Target sequence (methylated-DNA--[protein]-cysteine S-methyltransferase from Alphaproteobacteria, possibly a single domain): MDEIGCRFATEIYLYGYRATLTGLAAVAVGRRGVAAVLLGAGRDELKRKLLEALPGATLVGDEDRIGATLDAVARHIDAPTGSLALDLDLRGEADELAVWAVLRAIPAGETRSYGALAREIGSGMTAQQVGAACAANRLAVVVPCHRVLKADGSISGYRWGVHRKRRLLSLETAA

Starting sequence of the 67-residue minibinder: SNNGTVSRAQWVPVYREVIERNRKQFRRLMRALIAAGSAKARRDQRQLTREFRRHLRETRQLIREAQ

Modelled complex:
């Protein structure tokens, strides 16, 4: 029985919250950089999602220590037309990392289709794999998977809710 | 590399806070296992002790690296 299991994780993240135009943001910061940016309606929901996104980790609430990072992320979510100059701790499978790298190059106000990104990446990447990597993205807006649409321009889905994806796209076109 | 993130020196108090939090949890769980007194509980005591000692070694290493 592994009820006692690995109770004392050494991967430690500071976390906190900021209100944004697109919902409450939860941000987790590790020693290598921002590890999660999640969007949701409330702190309890988002705390559970942080634990799911960073399994086996110790989360320490400390908005004071990460206040500048929280503010920078919140400002970027509300006005994503500039670059965010923060270190990111991106972790994933090789295909996920490849997708997230090309997502980060999509300018605000532009979109791409899942198929076009798959063709850009090459190496047998499929549109379905691009979609799966978008769903696995733990860094909302900072890794801009909301800028990916179906070929007909419609929204397929969004990890943090289709209404938030519409809001983000609207903010980027209103600039 | 301090692009609006927490500096290495600022992490030291965080690591110490985590050690203390985990020491308190270790003591609580150990007390419950001692009270249970079964052969399984004694095996779990040994496993819990190994896990906490590993956590201490690893986290103290992070403190040393940050100083």
């Amino acid at each position: 029985m592994d009820e006692i299991g690995c109770r004392f994780a050494t991967e430690i993240y500071l976390y906190g919250y900021r209100a944004t135009l697109t919902g409450l943001a939860a941000v987790a910061v590790g020693r290598r950089g921002v590890a999660a940016v999640l969007l949701g309606a409330g702190r309890d929901e988002l705390k559970r999602k942080l634990l799911e996104a960073l399994p086996g980790a110790t989360l320490v609430g400390d908005e004071d220590r990460i206040g500048a990072t929280l503010d920078a992320v919140a400002r970027h979510i509300d006005a994503p037309t500039g670059s965010l100059a923060l270190d990111l701790d991106l972790r994933g499978e090789a295909d996920e990392l490849a997708v997230w790298a090309v997502l980060r190059a999509i300018p605000a106000g532009e979109t791409r289709s899942y198929g076009a990104l798959a063709r850009e990446i090459g190496s047998g990447m499929t549109a379905q794999q691009v979609g799966a990597a978008c769903a696995a993205n733990r860094l909302a807006v900072v890794v801009p998977c909301h800028r990916v649409l179906k070929a007909d321009g419609s929204i397929s889905g969004y990890r943090w809710g289709v209404h938030r994806k519409r809001r983000l796209l609207s903010l980027e076109t209103a600039a | 590399s301090n692009n609006g993130t927490v500096s290495r020196a600022q992490w030291v108090p965080v690591y110490r806070e985590v050690i203390e939090r985990n020491r308190k949890q270790f003591r609580r769980l150990m007390r419950a296992l001692i009270a249970a007194g079964s052969a399984k509980a004694r095996r779990d005591q040994r496993q819990l002790t190994r896990e906490f000692r590993r956590h201490l070694r690893e986290t103290r290493q992070l403190i040393r690296e940050a100083q």

The site on the target includes a loop running from Arg7 to Thr10, a strand surface around Ile12 and Leu14, and a helix bearing Arg65. The binder meets it with two helices. Every structure and outcome here is a prediction, and none comes from a binding experiment. Each trial makes swaps in the binder and is compared with the parent sequence, the best design up to that point.

## Trial 1: position 55

Q: What does H55F do in the binder's second helix?

A: It ranks better. His55 touches the target's Phe8, while Phe55 keeps that contact and also reaches the target's Thr10. A nonpolar ring probably suits an aromatic neighbor better than histidine's polar one. H55F joins the parent sequence.

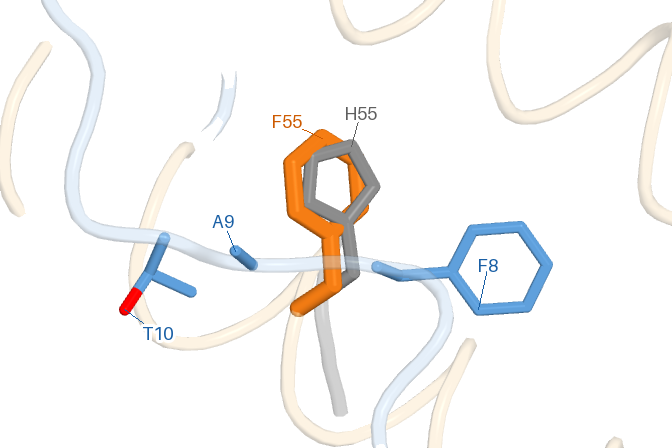
H55F beside target Phe8, Ala9 and Thr10, with the old side chain gray, the new one orange and target residues blue. Dashes in these pictures mark polar contacts in a single prediction; the text follows the consensus of the predictions, so the two can differ.

## Trial 2: positions 48, 52 and 55

Q: How does L48Y/F52V/F55I fare in the same helix?

A: It comes out far behind in the prediction and is dropped. Leu48, Phe52 and Phe55 all lie against the target's Phe8, with Leu48 also reaching its Ile4 and Phe55 its Thr10. The variant has no reliable modelled placement. Trading two rings for smaller, branched side chains while enlarging position 48 may spoil the fit, but no single swap can be blamed.

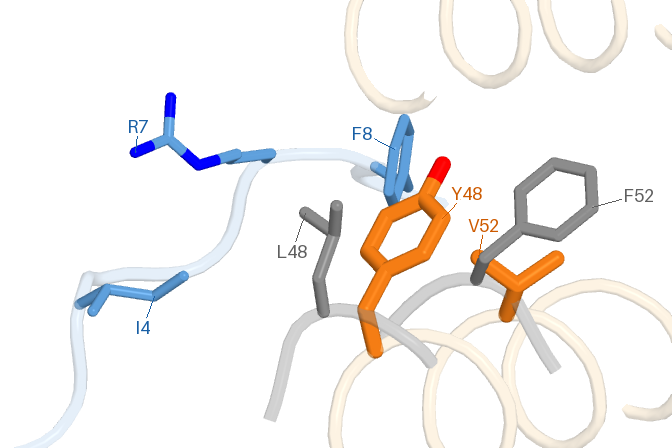
L48Y/F52V laid onto the parent's pose, near target Ile4, Arg7 and Phe8.

## Trial 3: position 48

Q: What about L48M on its own?

A: The predicted effect is neutral, so Leu48 stays. Methionine still meets the target's Phe8 but exchanges target Ile4 for target Arg7, and the binder's Asp44 also leaves Ile4. Either greasy side chain seems adequate here.

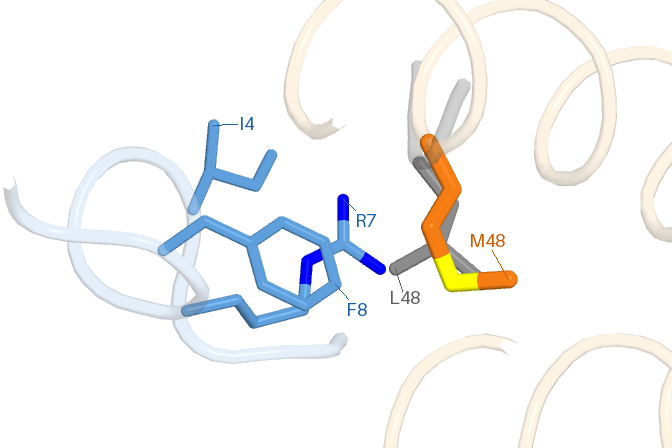
L48M with target Ile4, Arg7 and Phe8.

## Trial 4: position 21

Q: What happens with R21A in the first helix?

A: It ranks about the same and is not kept. Arg21 only grazes the target's Thr58, Leu59 and Val60, and alanine makes no lasting contact. The long, charged side chain appears to contribute little.

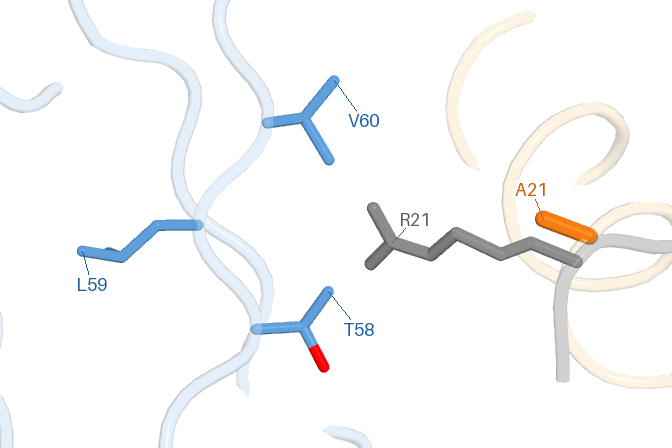
R21A near target Thr58, Leu59 and Val60.

## Trial 5: positions 11, 22 and 25

Q: How does the first helix take W11T/N22Y/Q25L?

A: The variant is computed to be strongly unfavorable and is discarded. In the parent sequence, Trp11 spreads over the target's Ile12, Leu14, Val29, Gly30 and Arg31, while Asn22 and Gln25 touch its Phe8. After the swaps, the binder cannot be placed with confidence. Threonine is much too small to cover the same surface, a plausible cause, though the other swaps may contribute.

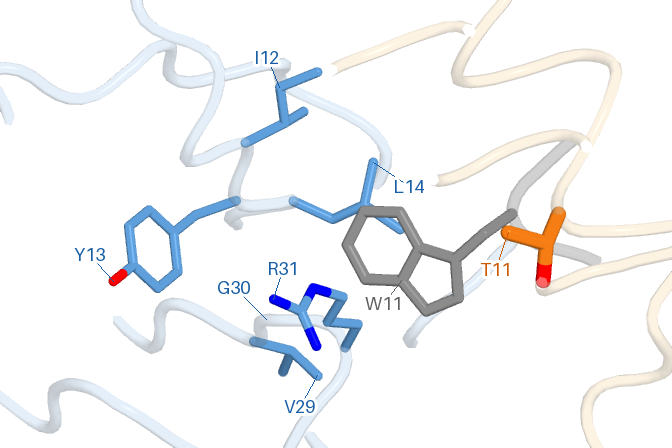
W11T laid onto the parent's pose, by target Ile12, Tyr13, Leu14, Val29, Gly30 and Arg31.

## Trial 6: positions 21, 29 and 59

Q: What comes of R21M/L29M/T59M, which spans both helices?

A: This design is more likely to bind, by the model, and becomes the parent sequence. Met21 brushes the target's Met1 and Glu3, and Met29 rests on its Arg7 as leucine did. Where Thr59 only skimmed the target's Thr10, Met59 settles against both Thr10 and Ile12.

Elsewhere, the binder's Glu51 gains a salt bridge to target Arg7 and Phe55 reaches target Ala9, while Asp44 and Leu48 let go of target Ile4. The longer nonpolar reach at position 59 is an appealing explanation, but this trial cannot divide the credit.

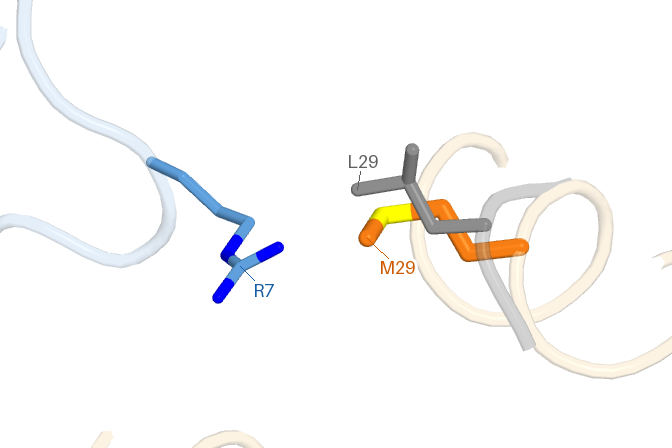
L29M next to target Arg7.

## Trial 7: positions 11, 48 and 51

Q: Where does W11Q/L48Q/E51Y leave the design?

A: It ranks far worse and is set aside. The parent sequence has Trp11 on the target's strand surface, Leu48 and Glu51 against its Phe8, and Glu51 paired with its Arg7. The variant yields no trustworthy pose. Making two nonpolar contact residues polar while removing a salt bridge could weaken both regions at once.

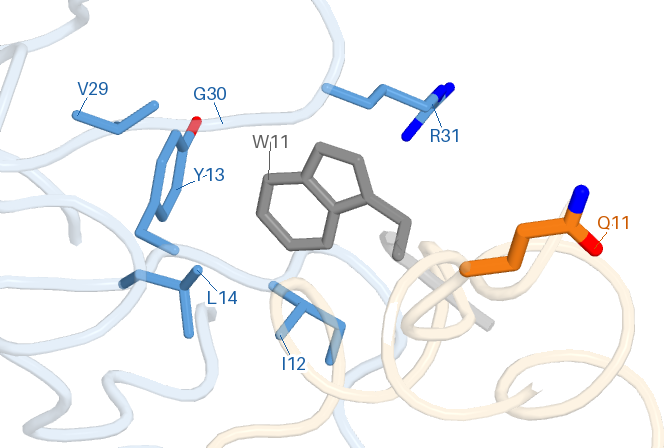
W11Q laid onto the parent's pose, by target Ile12, Tyr13, Leu14, Val29, Gly30 and Arg31.

## Trial 8: position 11

Q: What does W11M do alone?

A: Its predicted effect is negative, and Trp11 stays. Methionine holds the target's Ile12 and Leu14 but misses Val29, Gly30 and Arg31. The binder's Val6 and Val14 pick up target Leu14 and Val60 respectively, while Glu51 loses its salt bridge. A greasy chain apparently cannot replace the breadth of tryptophan's flat ring system.

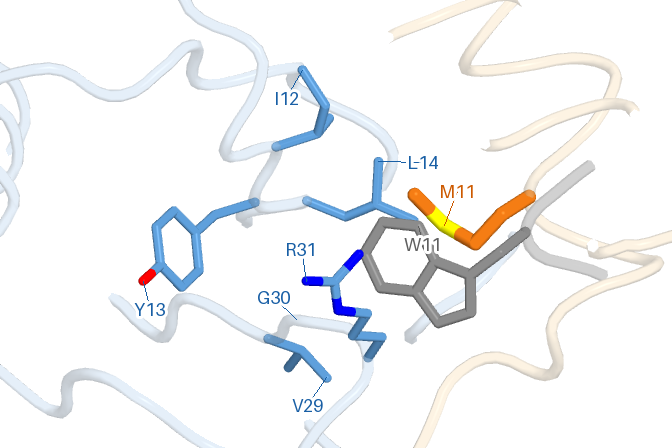
W11M with target Ile12, Tyr13, Leu14, Val29, Gly30 and Arg31.

## Trial 9: position 29

Q: How does M29S compare in the first helix?

A: It comes out level in the prediction and is not adopted. Met29 leans on the target's Arg7, whereas the short, polar serine has no steady partner. That contact looks dispensable.

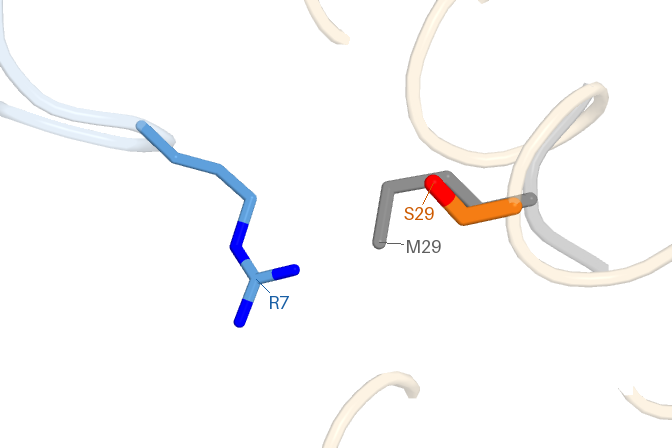
M29S next to target Arg7.

## Trial 10: position 13

Q: What is the effect of P13E, early in the first helix?

A: It is computed to be favorable and enters the parent sequence. Pro13 hardly reaches the target's Arg65, but Glu13 forms a salt bridge with it. The binder's Glu17 also regains a bridge to Arg65 that it had at the start, although it now sits near the like-charged target Asp62. Charge pairing probably explains the gain, and removing a proline may also steady the helix.

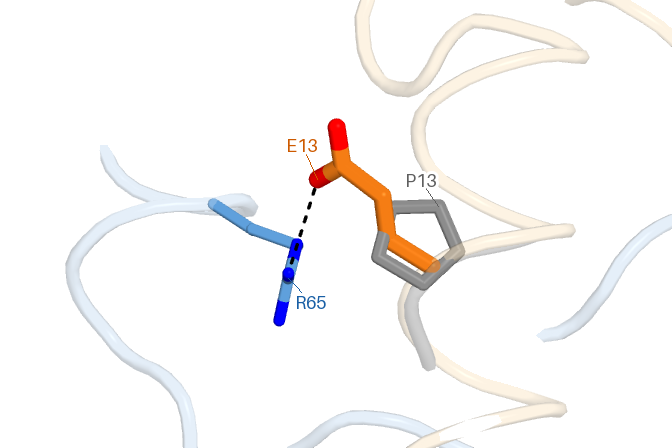
P13E beside target Arg65.

## Trial 11: position 11

Q: How does the aromatic swap W11F fare?

A: It ranks worse and is not kept. Phenylalanine retains the target's Leu14, Gly30 and Arg31 but gives up Ile12 and Val29. Like methionine, it covers only part of tryptophan's footprint, suggesting that size matters as well as nonpolar character.

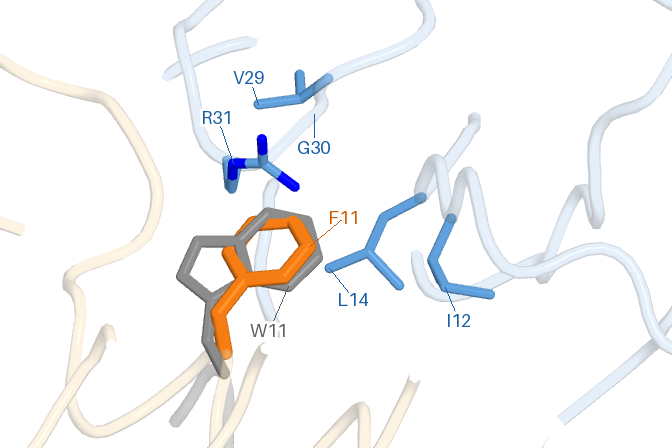
W11F with target Ile12, Leu14, Val29, Gly30 and Arg31.

## Trial 12: position 21

Q: What follows from M21R, a return to the starting residue?

A: The ranking is essentially unchanged, and Met21 stays. In the current parent sequence it lies against the target's Met1 and Glu3, while arginine just skims target Val60. With positions 21 and 29 both proving tolerant, T59M is the likeliest source of the gain in trial 6, though it is never tested alone.

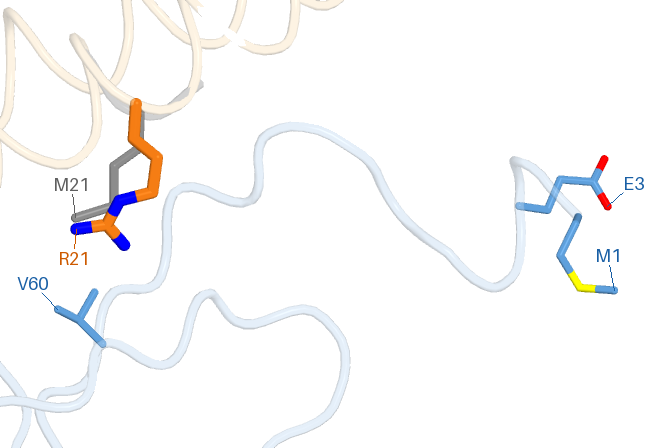
M21R near target Met1, Glu3 and Val60.

## Trial 13: position 10

Q: What does Q10Y do in the first helix?

A: The design is much less likely to bind, by the model, so Gln10 remains. Glutamine makes only glancing contact with the target's Arg65, whereas tyrosine sits against it, and the binder's Glu17 newly touches target Met1. These contacts do not explain the drop, but they show that added contact need not mean a better design.

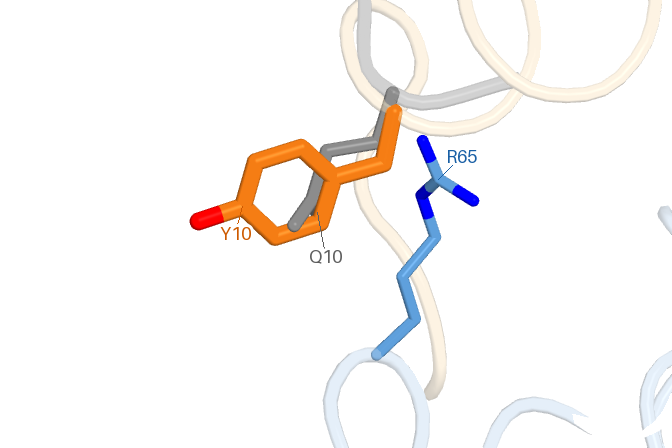
Q10Y beside target Arg65.

## Trial 14: position 14

Q: And V14Q, a turn further along?

A: The predicted effect is strongly negative, and Val14 is retained. Valine nestles against the target's Leu14 and Arg65, and glutamine keeps only Leu14. Other contacts shift, with binder Thr5, Glu13 and Leu62 settling against target Ala68, Arg65 and Arg31 respectively, and Glu17 leaving target Asp62. A longer, polar side chain probably fits poorly beside the target's leucine.

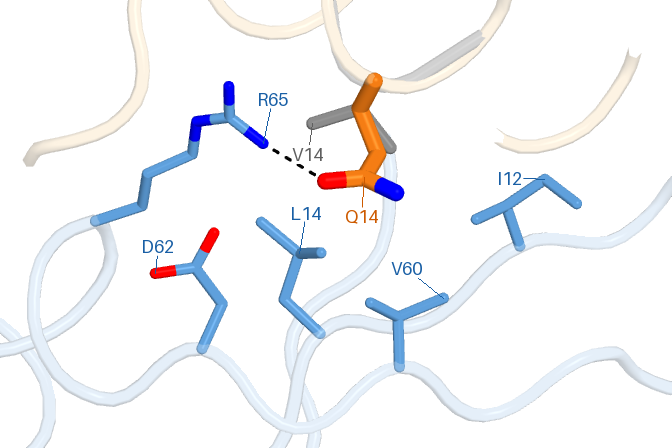
V14Q among target Ile12, Leu14, Val60, Asp62 and Arg65.

## Trial 15: position 11

Q: How does W11H compare?

A: It comes out far behind in the prediction and is dropped. Of tryptophan's target partners, histidine keeps only Arg31, while the binder's Glu17 picks up target Met1. This small, polar ring loses the nonpolar contacts that methionine and phenylalanine partly preserve, which may be why it costs more.

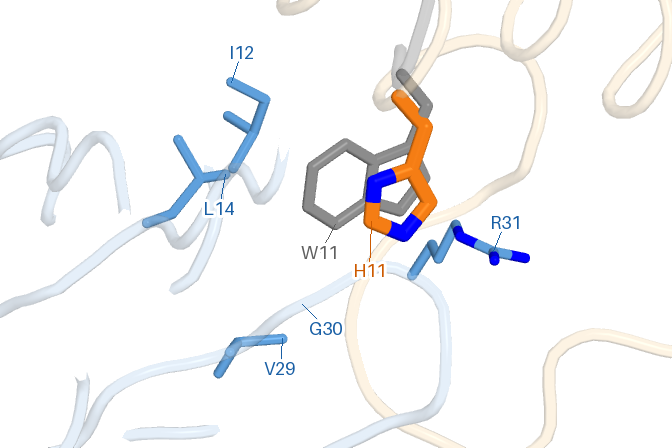
W11H with target Ile12, Leu14, Val29, Gly30 and Arg31.

## Trial 16: position 25

Q: What does Q25M change in the first helix?

A: It is computed to be neutral, so Gln25 stays. Methionine turns a light touch on the target's Arg7 and Phe8 into firmer packing, and the binder's Glu17 again meets target Met1. Extra nonpolar contact here seems to add little.

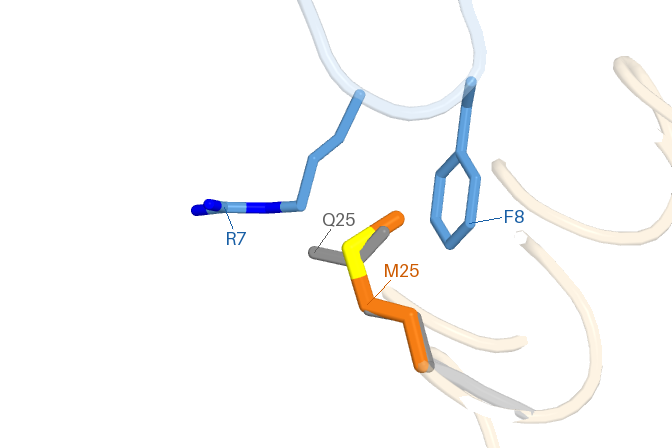
Q25M beside target Arg7 and Phe8.

## Trial 17: positions 21, 51 and 52

Q: What is the result of M21V/E51N/F52Y?

A: It ranks about level with the parent sequence and is not carried forward. Val21 loses the target's Met1 and Glu3. Asn51 gives up the Arg7 salt bridge and Phe8 contact for a hydrogen bond to the backbone of target Ile4, and the binder's Gln47 gains one to target Asp2. Tyr52 keeps a ring against target Phe8. The new bonds may offset the losses, or the lost contacts may matter little.

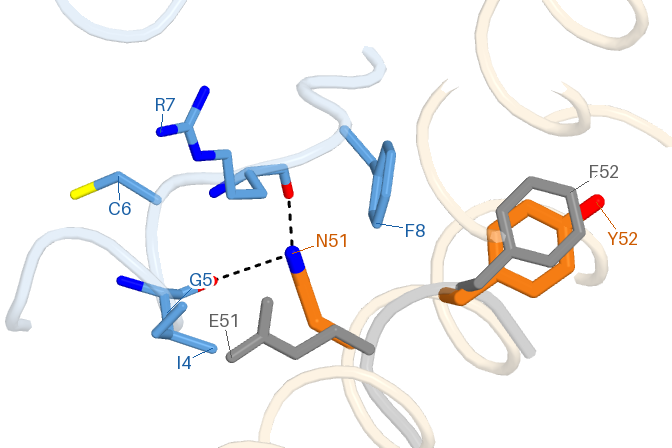
E51N/F52Y near target Ile4, Gly5, Cys6, Arg7 and Phe8.

## What the target wants

The best design carries P13E/R21M/L29M/H55F/T59M. It ranks far better than the start, and its interface is predicted with confidence.

Final sequence: SNNGTVSRAQWVEVYREVIEMNRKQFRRMMRALIAAGSAKARRDQRQLTREFRRFLREMRQLIREAQ

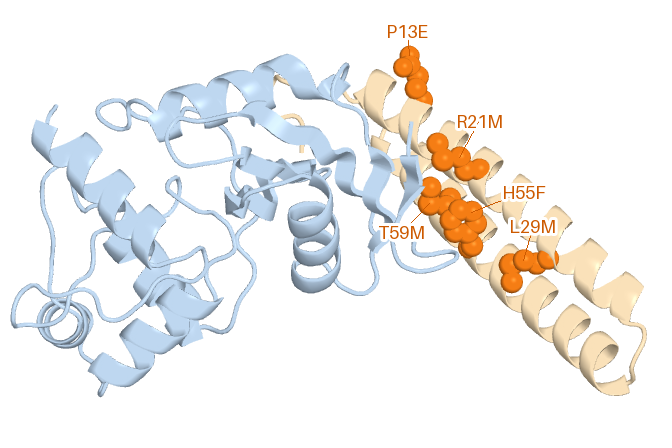
The whole final complex, with the target pale blue, the binder pale orange and side chains that differ from the start as orange spheres.

The predictions favor two regions of nonpolar packing. On the target's strand surface, they favor tryptophan at binder position 11, spanning Ile12, Leu14 and Val29 through Arg31, with the compact binder Val14 beside it. Around the target's Phe8, they favor phenylalanine at binder position 55, with leucine or methionine at 48 and probably an aromatic ring at 52. Methionine at 59 extends this packing to target Thr10 and Ile12, though its benefit is inferred. Near the target's Arg65, glutamate at binder position 13 is favored, joining Glu17 in pairing with that charge.

Binder positions 21, 25 and 29 look tolerant. The changes to avoid, by the model, are a smaller or polar residue at 11, glutamine at 14, tyrosine at 10, and reshaping the side chains at 48, 52 and 55 all at once.